# One change at a time on a phage tail terminator

An arginine sits almost at the very start of this target's chain, a positive charge in a site otherwise marked by aspartates and greasy side chains. The target is the tail terminator protein of a *Vibrio* phage, and the binder is a nanobody, whose three CDR loops do most of the touching.

Target sequence: MRVQDFLADKLVGASTDLDFDPIIGRTVFVGFLPGKITEGLLFTTNGQINKNHYTQLHEGTVQIVYRCSNAAKSARVMRQVTHALSGFEFGNLETDSVRILKFLARAEPLVYPRQESGLYEASVNFDVVCSFKETY

Starting nanobody: QVQLVESGGGLVQAGGSLRLSCAASGSISSFLSAGWYRQAPGKQRELVAAITLSGFTKYADSVKGRFTLSRDNAKNTVYLQMNSLKPEDTAVYYCNVYTYERYWGQGTQVTVSS

Co-folded model of the target and the binder:
Amino acid sequence: MRVQDFLADKLVGASTDLDFDPIIGRTVFVGFLPGKITEGLLFTTNGQINKNHYTQLHEGTVQIVYRCSNAAKSARVMRQVTHALSGFEFGNLETDSVRILKFLARAEPLVYPRQESGLYEASVNFDVVCSFKETY
Amino acid sequence: QVQLVESGGGLVQAGGSLRLSCAASGSISSFLSAGWYRQAPGKQRELVAAITLSGFTKYADSVKGRFTLSRDNAKNTVYLQMNSLKPEDTAVYYCNVYTYERYWGQGTQVTVSS
């Protein structure tokens, strides 16, 4: 399980205050956002999550993108998502395959002007530090 | 690629029960979401129930308390237990799995007679 998969799962399980109904595979996507989607939330990475040989931990960035047909909503939903993910208990988030030690938003969400499609997007980057569990 | 085979549909009287099964083949031990959608004639396909990788479930308001979604990861199978069936539950039920792409079953007919 990749870090972005886990974060998408956690948002869906925790999302009670979003002006957006998160459903993985319909309105929440991982890796890429299908071109025909008019409203959707994407979890992706800007690069690889790489092992830091000094700390022995994996580090990188997860990017979250929200697309919809309304500029104010794109900004509002992205702030709600950022708040929901920042509100998880600090320290150790843990699954059978990954332990997340840190995830923090780098900055306030970036809101883009209207796209050629007529849709609006907002994005935020989270810095992530994690370890992967191995089976012996 | 993922292949989905549904079973368990059929004709049932109102108030009755059915159990739908969706067996998946291929590499689905790490699917991010699995569940069921339904489509009645002339209507849009709607979500019935979905379960996430960690086991979080979501149900349509119209089926809450009557339908139960579960999965057996060892068998790569997702189940929908449908109790207290109503005529408005009549539809074609589609299994759906998401692992970076959406995969659909062929659909199984559920018909609830009054």

Numbering is sequential along each chain. No measured affinities support the outcomes below: structures and outcomes alike are computed, and whether any design really binds is unknown. Each variant is compared with the current lead, which at first is the starting nanobody.

## T52D and Y100F

What happens when T52D in CDR2 and Y100F in CDR3 are made together? The binder's T52 hydrogen-bonds to the target's D9 and packs on I24. Its Y100 hydrogen-bonds to R2 and D5 and packs on R2, D5 and V30.

Prediction: The variant scores far below the current lead, which stays. The model finds no trustworthy pose, so there are no new contacts to read. One likely problem is charge, since D52 would bring a second negative group near D9, but the pair cannot be separated here.

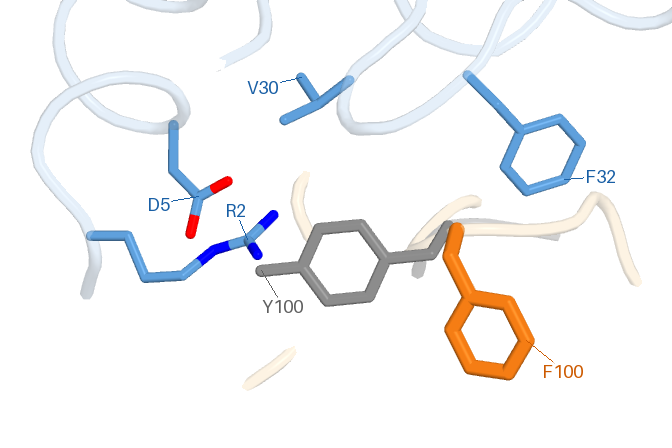
Close-up of Y100F laid onto the earlier design's pose, with the old side chain gray, the new one orange and target residues R2, D5, V30 and F32 blue. Only one of the repeated predictions is pictured each time, with dashes for its possible hydrogen bonds; the discussion ignores those that don't recur across predictions.

## T52Q

What if the same CDR2 threonine, bonded to D9 and resting on I24, becomes a longer, uncharged amide through T52Q?

Prediction: The change is expected to help, and the variant becomes the current lead. Q52 hydrogen-bonds to both the side chain and the backbone of D9, and packs on D9, V12 and I24. The extra length probably lets it reach more of the target without adding charge.

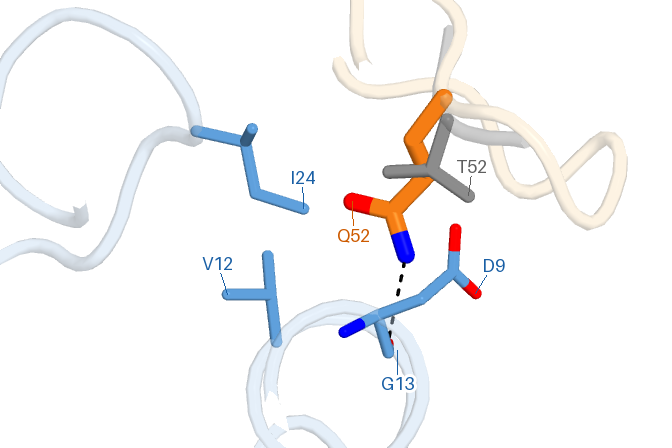
Close-up of T52Q beside target residues D9, V12, G13 and I24.

## R102H

Does the end of CDR3 need its arginine? R102 hydrogen-bonds to the backbone of the target's G25 and packs on that glycine. R102H swaps it for a smaller ring.

Prediction: The variant is level with the current lead, which stays. H102 keeps both contacts with G25, which may be why little changes. Elsewhere, S33 loses its hydrogen bond to the backbone of I24, and Q52 no longer packs on D9.

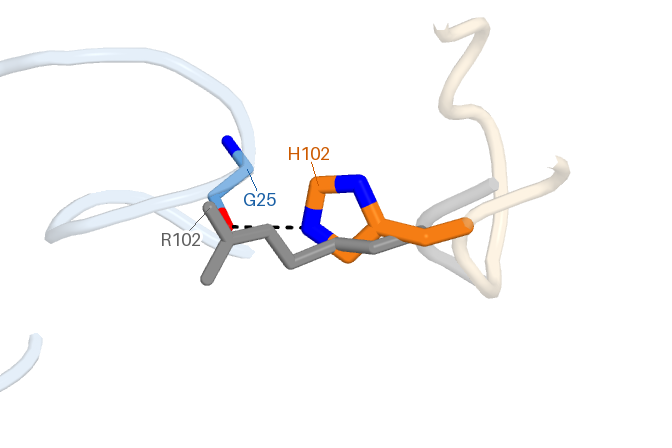
Close-up of R102H beside target residue G25.

## F31Y, L53R, F56I and R102H

Can four changes work together? F31Y is in CDR1, where F31 has no steady target contact. In CDR2, L53R replaces a side chain that packs on M1, at a position whose backbone hydrogen-bonds to D9, and F56I replaces a ring resting on V12 and G13. R102H returns, at the position that meets G25.

Prediction: The set is superior by the score, and all four changes carry forward in the new current lead. R53 still packs on M1, I56 packs on G13, H102 keeps its G25 contacts, and Y31 touches nothing steadily. L32 now also packs on I24 and framework L47 on R26, while Q52 trades its D9 hydrogen bonds for one to the backbone of I24. With gains and losses mixed, the contacts do not show which change matters.

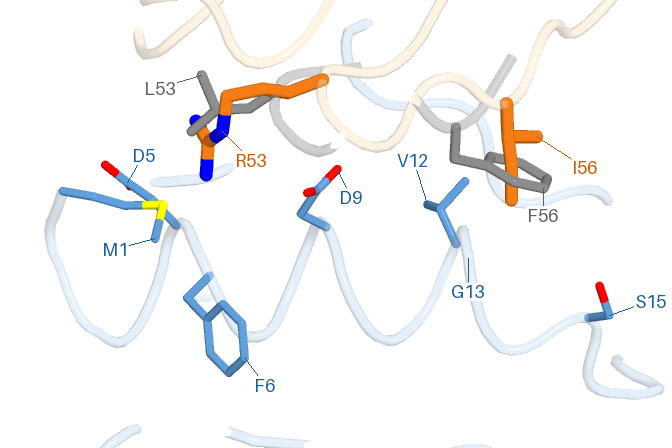
Close-up of L53R and F56I beside target residues M1, D5, F6, D9, V12, G13 and S15.

## Y98L

How much does CDR3 depend on Y98? This tyrosine packs on the target's I24, G25 and F29 and hydrogen-bonds to the backbone of V30. Y98L keeps a greasy side chain but removes the ring and its hydroxyl.

Prediction: A large predicted loss, so the current lead stays. No reliable pose emerges. Leucine can offer neither aromatic packing nor that hydrogen bond, which plausibly accounts for the drop.

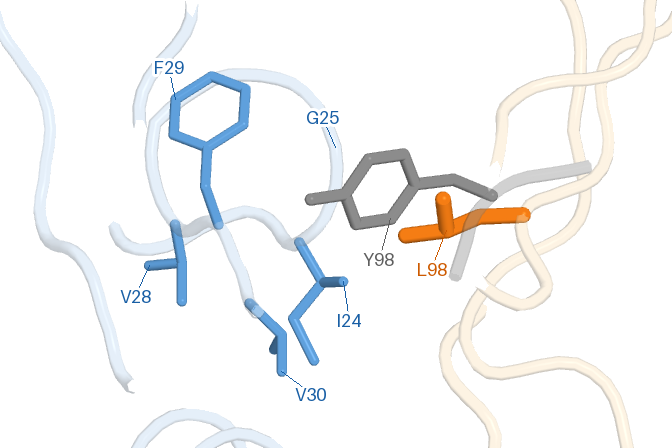
Close-up of Y98L laid onto the earlier design's pose, with target residues I24, G25, V28, F29 and V30.

## L32R, R53Y, S54N and Y100H

What if all three CDRs change at once? L32 packs on D5, I24 and V30; R53 packs on M1; S54 only grazes G13; and Y100 hydrogen-bonds to R2, Q4 and D5 while packing on R2, V30 and G31. The changes are L32R, R53Y, S54N and Y100H.

Prediction: This variant is far inferior by the score, and the current lead stays. The modelled complex is too uncertain to give contacts. L32R puts a charge where a greasy side chain met I24 and V30, a plausible cost, but no single change can be blamed.

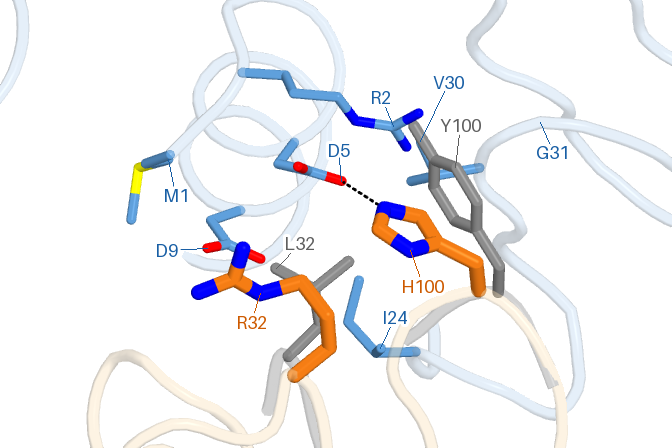
Close-up of Y100H and L32R with target residues M1, R2, D5, D9, I24, V30 and G31.

## R53K, I56V, K58S and Y100F

Do smaller trims add up? R53K keeps the positive charge over M1. I56V shortens a side chain on G13. K58S removes a lysine that forms a salt bridge with D21, hydrogen-bonds to the backbone of P22 and packs on I23. Y100F strips the hydroxyl from the tyrosine bonded to R2, Q4 and D5.

Prediction: Together they are expected to hurt badly, and the current lead stays. K53 still packs on M1, V56 only skims V12 and G13, and S58 keeps I23 alone. F100 packs on R2, G31 and F32 without hydrogen bonds. Lost polar contacts at 58 and 100 are the likely reason, though their shares are unknown.

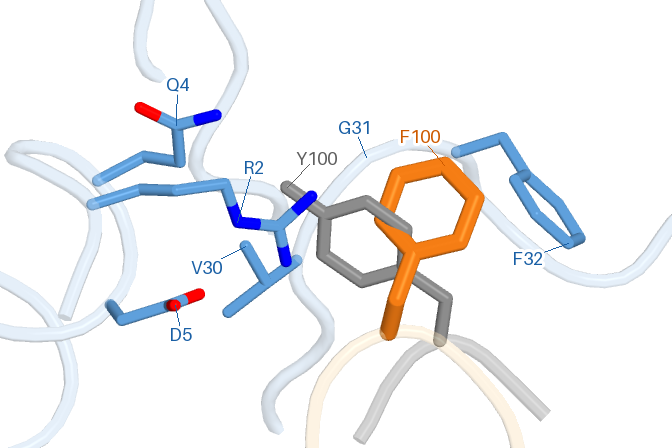
Close-up of Y100F with target residues R2, Q4, D5, V30, G31 and F32.

## T99S

Does a residue that touches nothing steadily still matter? T99 sits in CDR3 between the two tyrosines, and T99S trims it slightly.

Prediction: The score hardly moves, and the current lead stays. S99 makes only glancing contact with R2, so a small polar swap here appears to be tolerated.

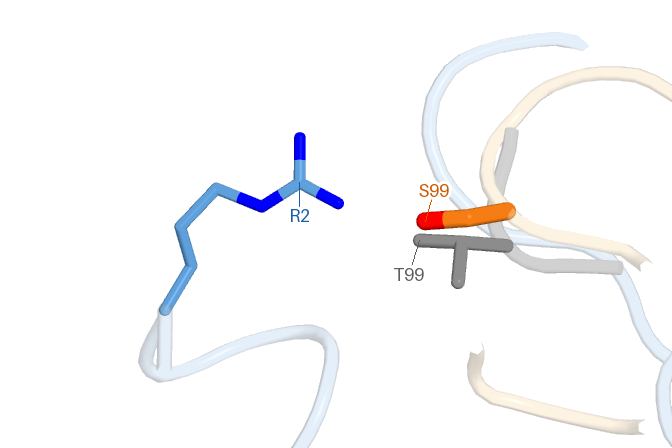
Close-up of T99S beside target residue R2.

## Q52T and T99N

What if position 52 goes back to threonine while position 99 becomes asparagine? Q52 packs on V12 and I24 and hydrogen-bonds to the backbone of I24; T99 has no steady contact. The changes are Q52T and T99N.

Prediction: The pair is predicted to strengthen binding and becomes the current lead. T52 still packs on V12 and I24 but loses the hydrogen bond, and N99 touches nothing steadily. Nearby, the R53 backbone and the S54 side chain gain hydrogen bonds to D9, and Y100 packs on D5; L32 stops packing on I24, and S33 loses its bond to the I24 backbone. The added D9 contacts may help, but the contacts do not say which change brings the gain.

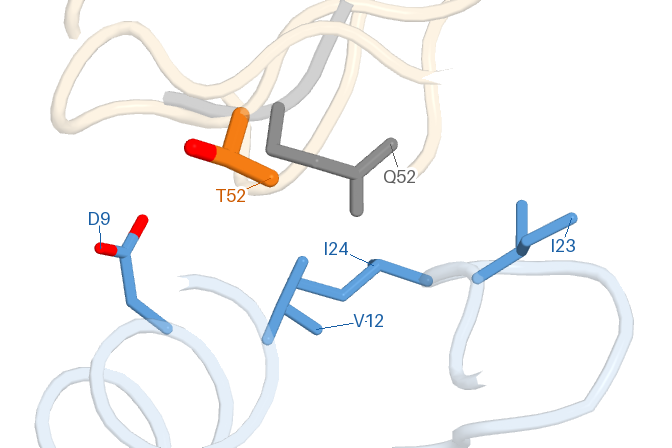
Close-up of Q52T beside target residues D9, V12, I23 and I24.

## L32F, R53H, K58V and N99D

Can these four positions take new chemistry? L32 packs on D5 and V30. R53 packs on M1, with its backbone bonded to D9. K58 holds its salt bridge with D21, its bond to the P22 backbone and its packing on I23. N99 has no steady contact. The changes are L32F, R53H, K58V and N99D.

Prediction: The variant scores far below the current lead, which stays. No dependable pose results. K58V removes the positive charge that pairs with D21, a likely contributor, but the other three changes cloud the verdict.

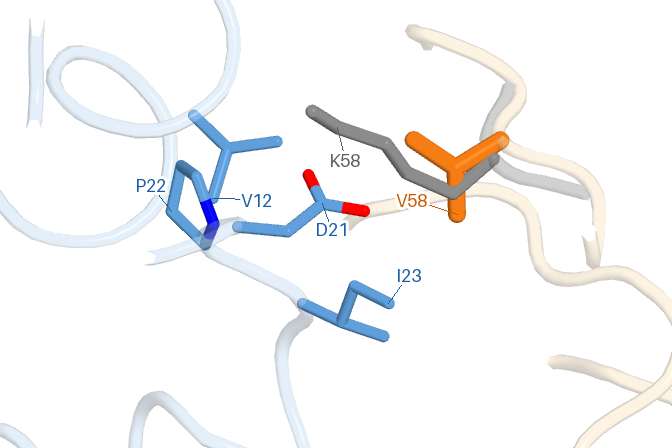
Close-up of K58V laid onto the earlier design's pose, with target residues V12, D21, P22 and I23.

## S54G and Y98W

Would a larger ring serve at 98 while 54 loses its side chain? S54 hydrogen-bonds to D9 through both backbone and side chain. Y98 packs on I24, G25 and F29 and bonds to the V30 backbone. The changes are S54G and Y98W.

Prediction: A severe predicted loss leaves the current lead in place. The model settles on no convincing pose. Tryptophan is bulkier than tyrosine and glycine has no hydroxyl to offer D9; either could hurt, and the pair does not tell them apart.

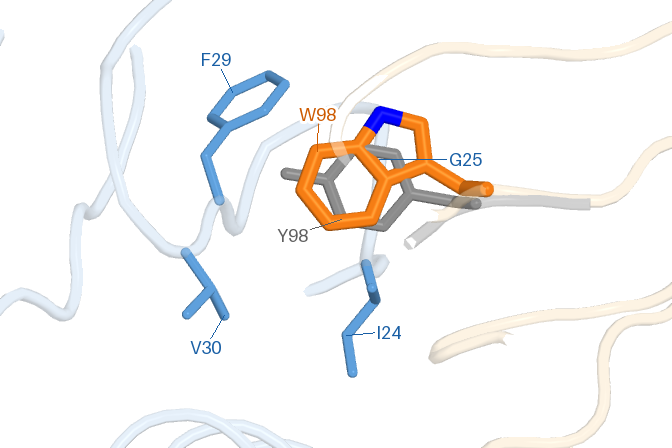
Close-up of Y98W with target residues I24, G25, F29 and V30.

## S33F

Is there room for a big ring in CDR1? The small S33 packs on I24, and S33F tests the space around it.

Prediction: The change is predicted to weaken binding greatly, so the current lead stays. No pose can be trusted. The likeliest reason is size: phenylalanine is far bulkier than serine.

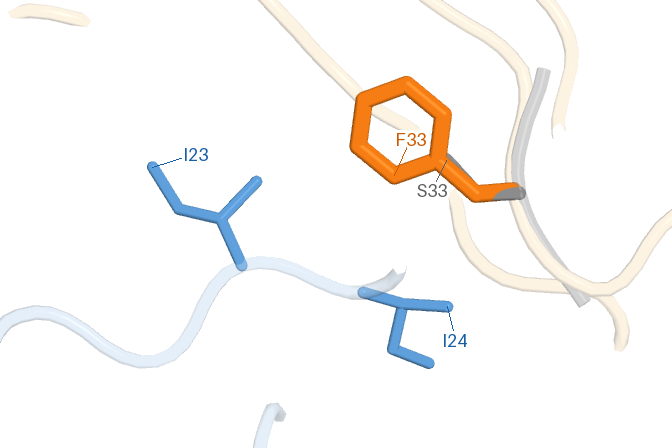
Close-up of S33F with target residues I23 and I24.

## Y98F

What is the hydroxyl of Y98 worth? Y98F keeps the ring that packs on I24, G25 and F29 but removes the group that bonds to the V30 backbone.

Prediction: The variant is inferior by the score, though not drastically, and the current lead stays. F98 keeps all the packing and loses the hydrogen bond, which probably explains the drop. T52 gains a hydrogen bond to D9, evidently not enough to compensate.

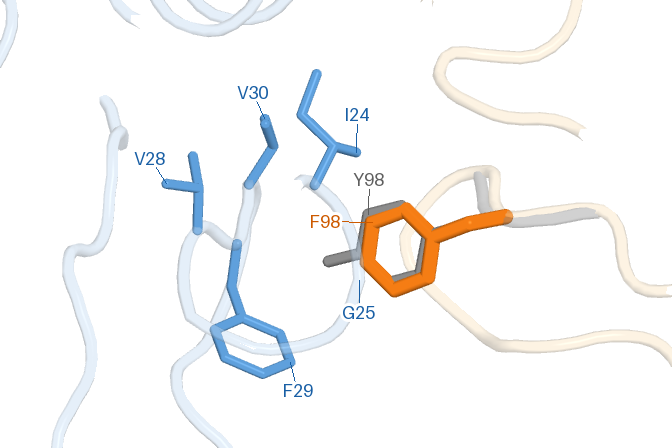
Close-up of Y98F with target residues I24, G25, V28, F29 and V30.

## R53F and Y100K

What do a ring at 53 and a positive charge at 100 do? R53 packs on M1, and its backbone bonds to D9. Y100 bonds to R2, Q4 and D5 and packs on R2, D5, V30 and G31. The changes are R53F and Y100K.

Prediction: Together they bring a large predicted loss, and the current lead stays. F53 packs more widely, on M1, F6 and D9, while K100 lies near the like-charged R2, whose repulsion is a probable cause. L32 gains packing on M1 and T52 a bond to D9, but the S54 backbone loses its own.

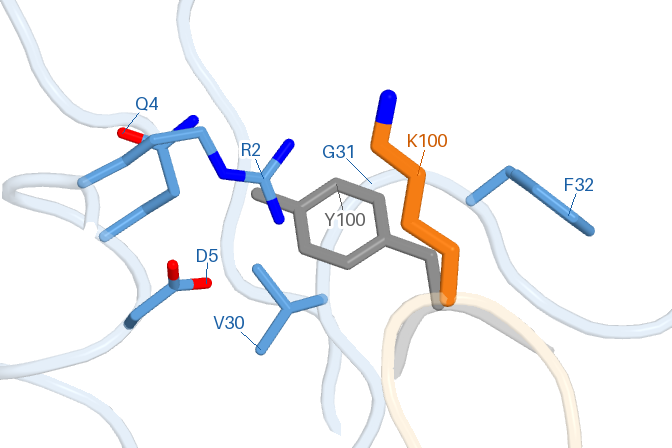
Close-up of Y100K with target residues R2, Q4, D5, V30, G31 and F32.

## S33A

Does S33 need its hydroxyl? In the current lead it only packs on I24, and S33A leaves a small methyl group.

Prediction: The variant matches the current lead, which stays. A33 still packs on I24, so small size seems to matter more here than polarity.

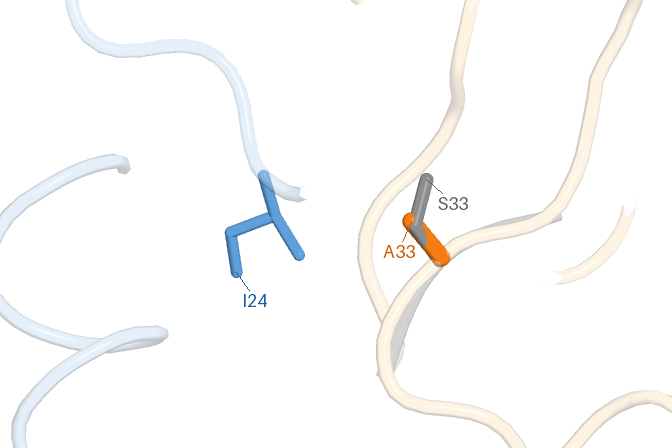
Close-up of S33A beside target residue I24.

## The overall best

Which design finishes ahead? It is the one that took on Q52T and T99N. Against the starting nanobody it carries F31Y, L53R, F56I, T99N and R102H, with T52 restored, and it scores far above that start.

Final nanobody: QVQLVESGGGLVQAGGSLRLSCAASGSISSYLSAGWYRQAPGKQRELVAAITRSGITKYADSVKGRFTLSRDNAKNTVYLQMNSLKPEDTAVYYCNVYNYEHYWGQGTQVTVSS

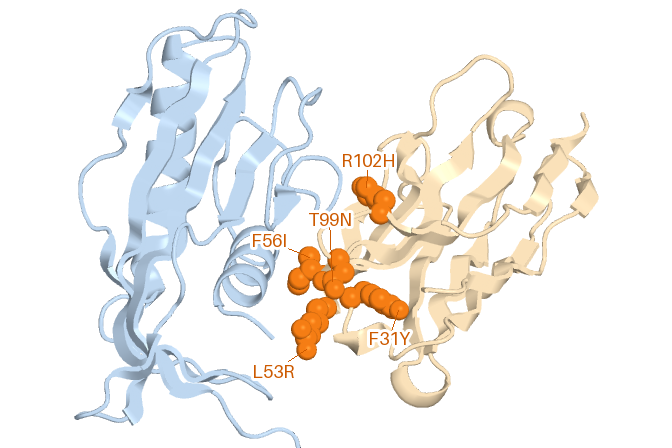
The whole final complex, target pale blue and binder pale orange, with side chains that differ from the start as orange spheres.

## What this target wants from a binder

Which positions carry the interface? The predictions favor Y98 most clearly: its ring packs on I24, G25 and F29, its hydroxyl bonds to the V30 backbone, and neither leucine nor phenylalanine alone replaces it. Y100 also looks important, meeting R2, Q4 and D5. Phenylalanine, histidine and lysine there all accompany large losses, but always beside other changes.

What suits the rest? Position 33 favors a small side chain, serine or alanine, against I24. Position 52 accepts threonine or glutamine near D9, V12 and I24; aspartate appears only in a failing pair. Keeping K58 for D21, S54 for D9 and a greasy L32 for V30 looks prudent, though none is tested alone. R53 over M1 and I56 by V12 and G13 belong to the best design without individual proof. Position 102 takes arginine or histidine against G25 about equally.

What should be avoided? The predictions speak against bulk at 33 and against losing the ring or hydroxyl at 98. More tentatively, they disfavor negative charge near D9 and positive charge near R2.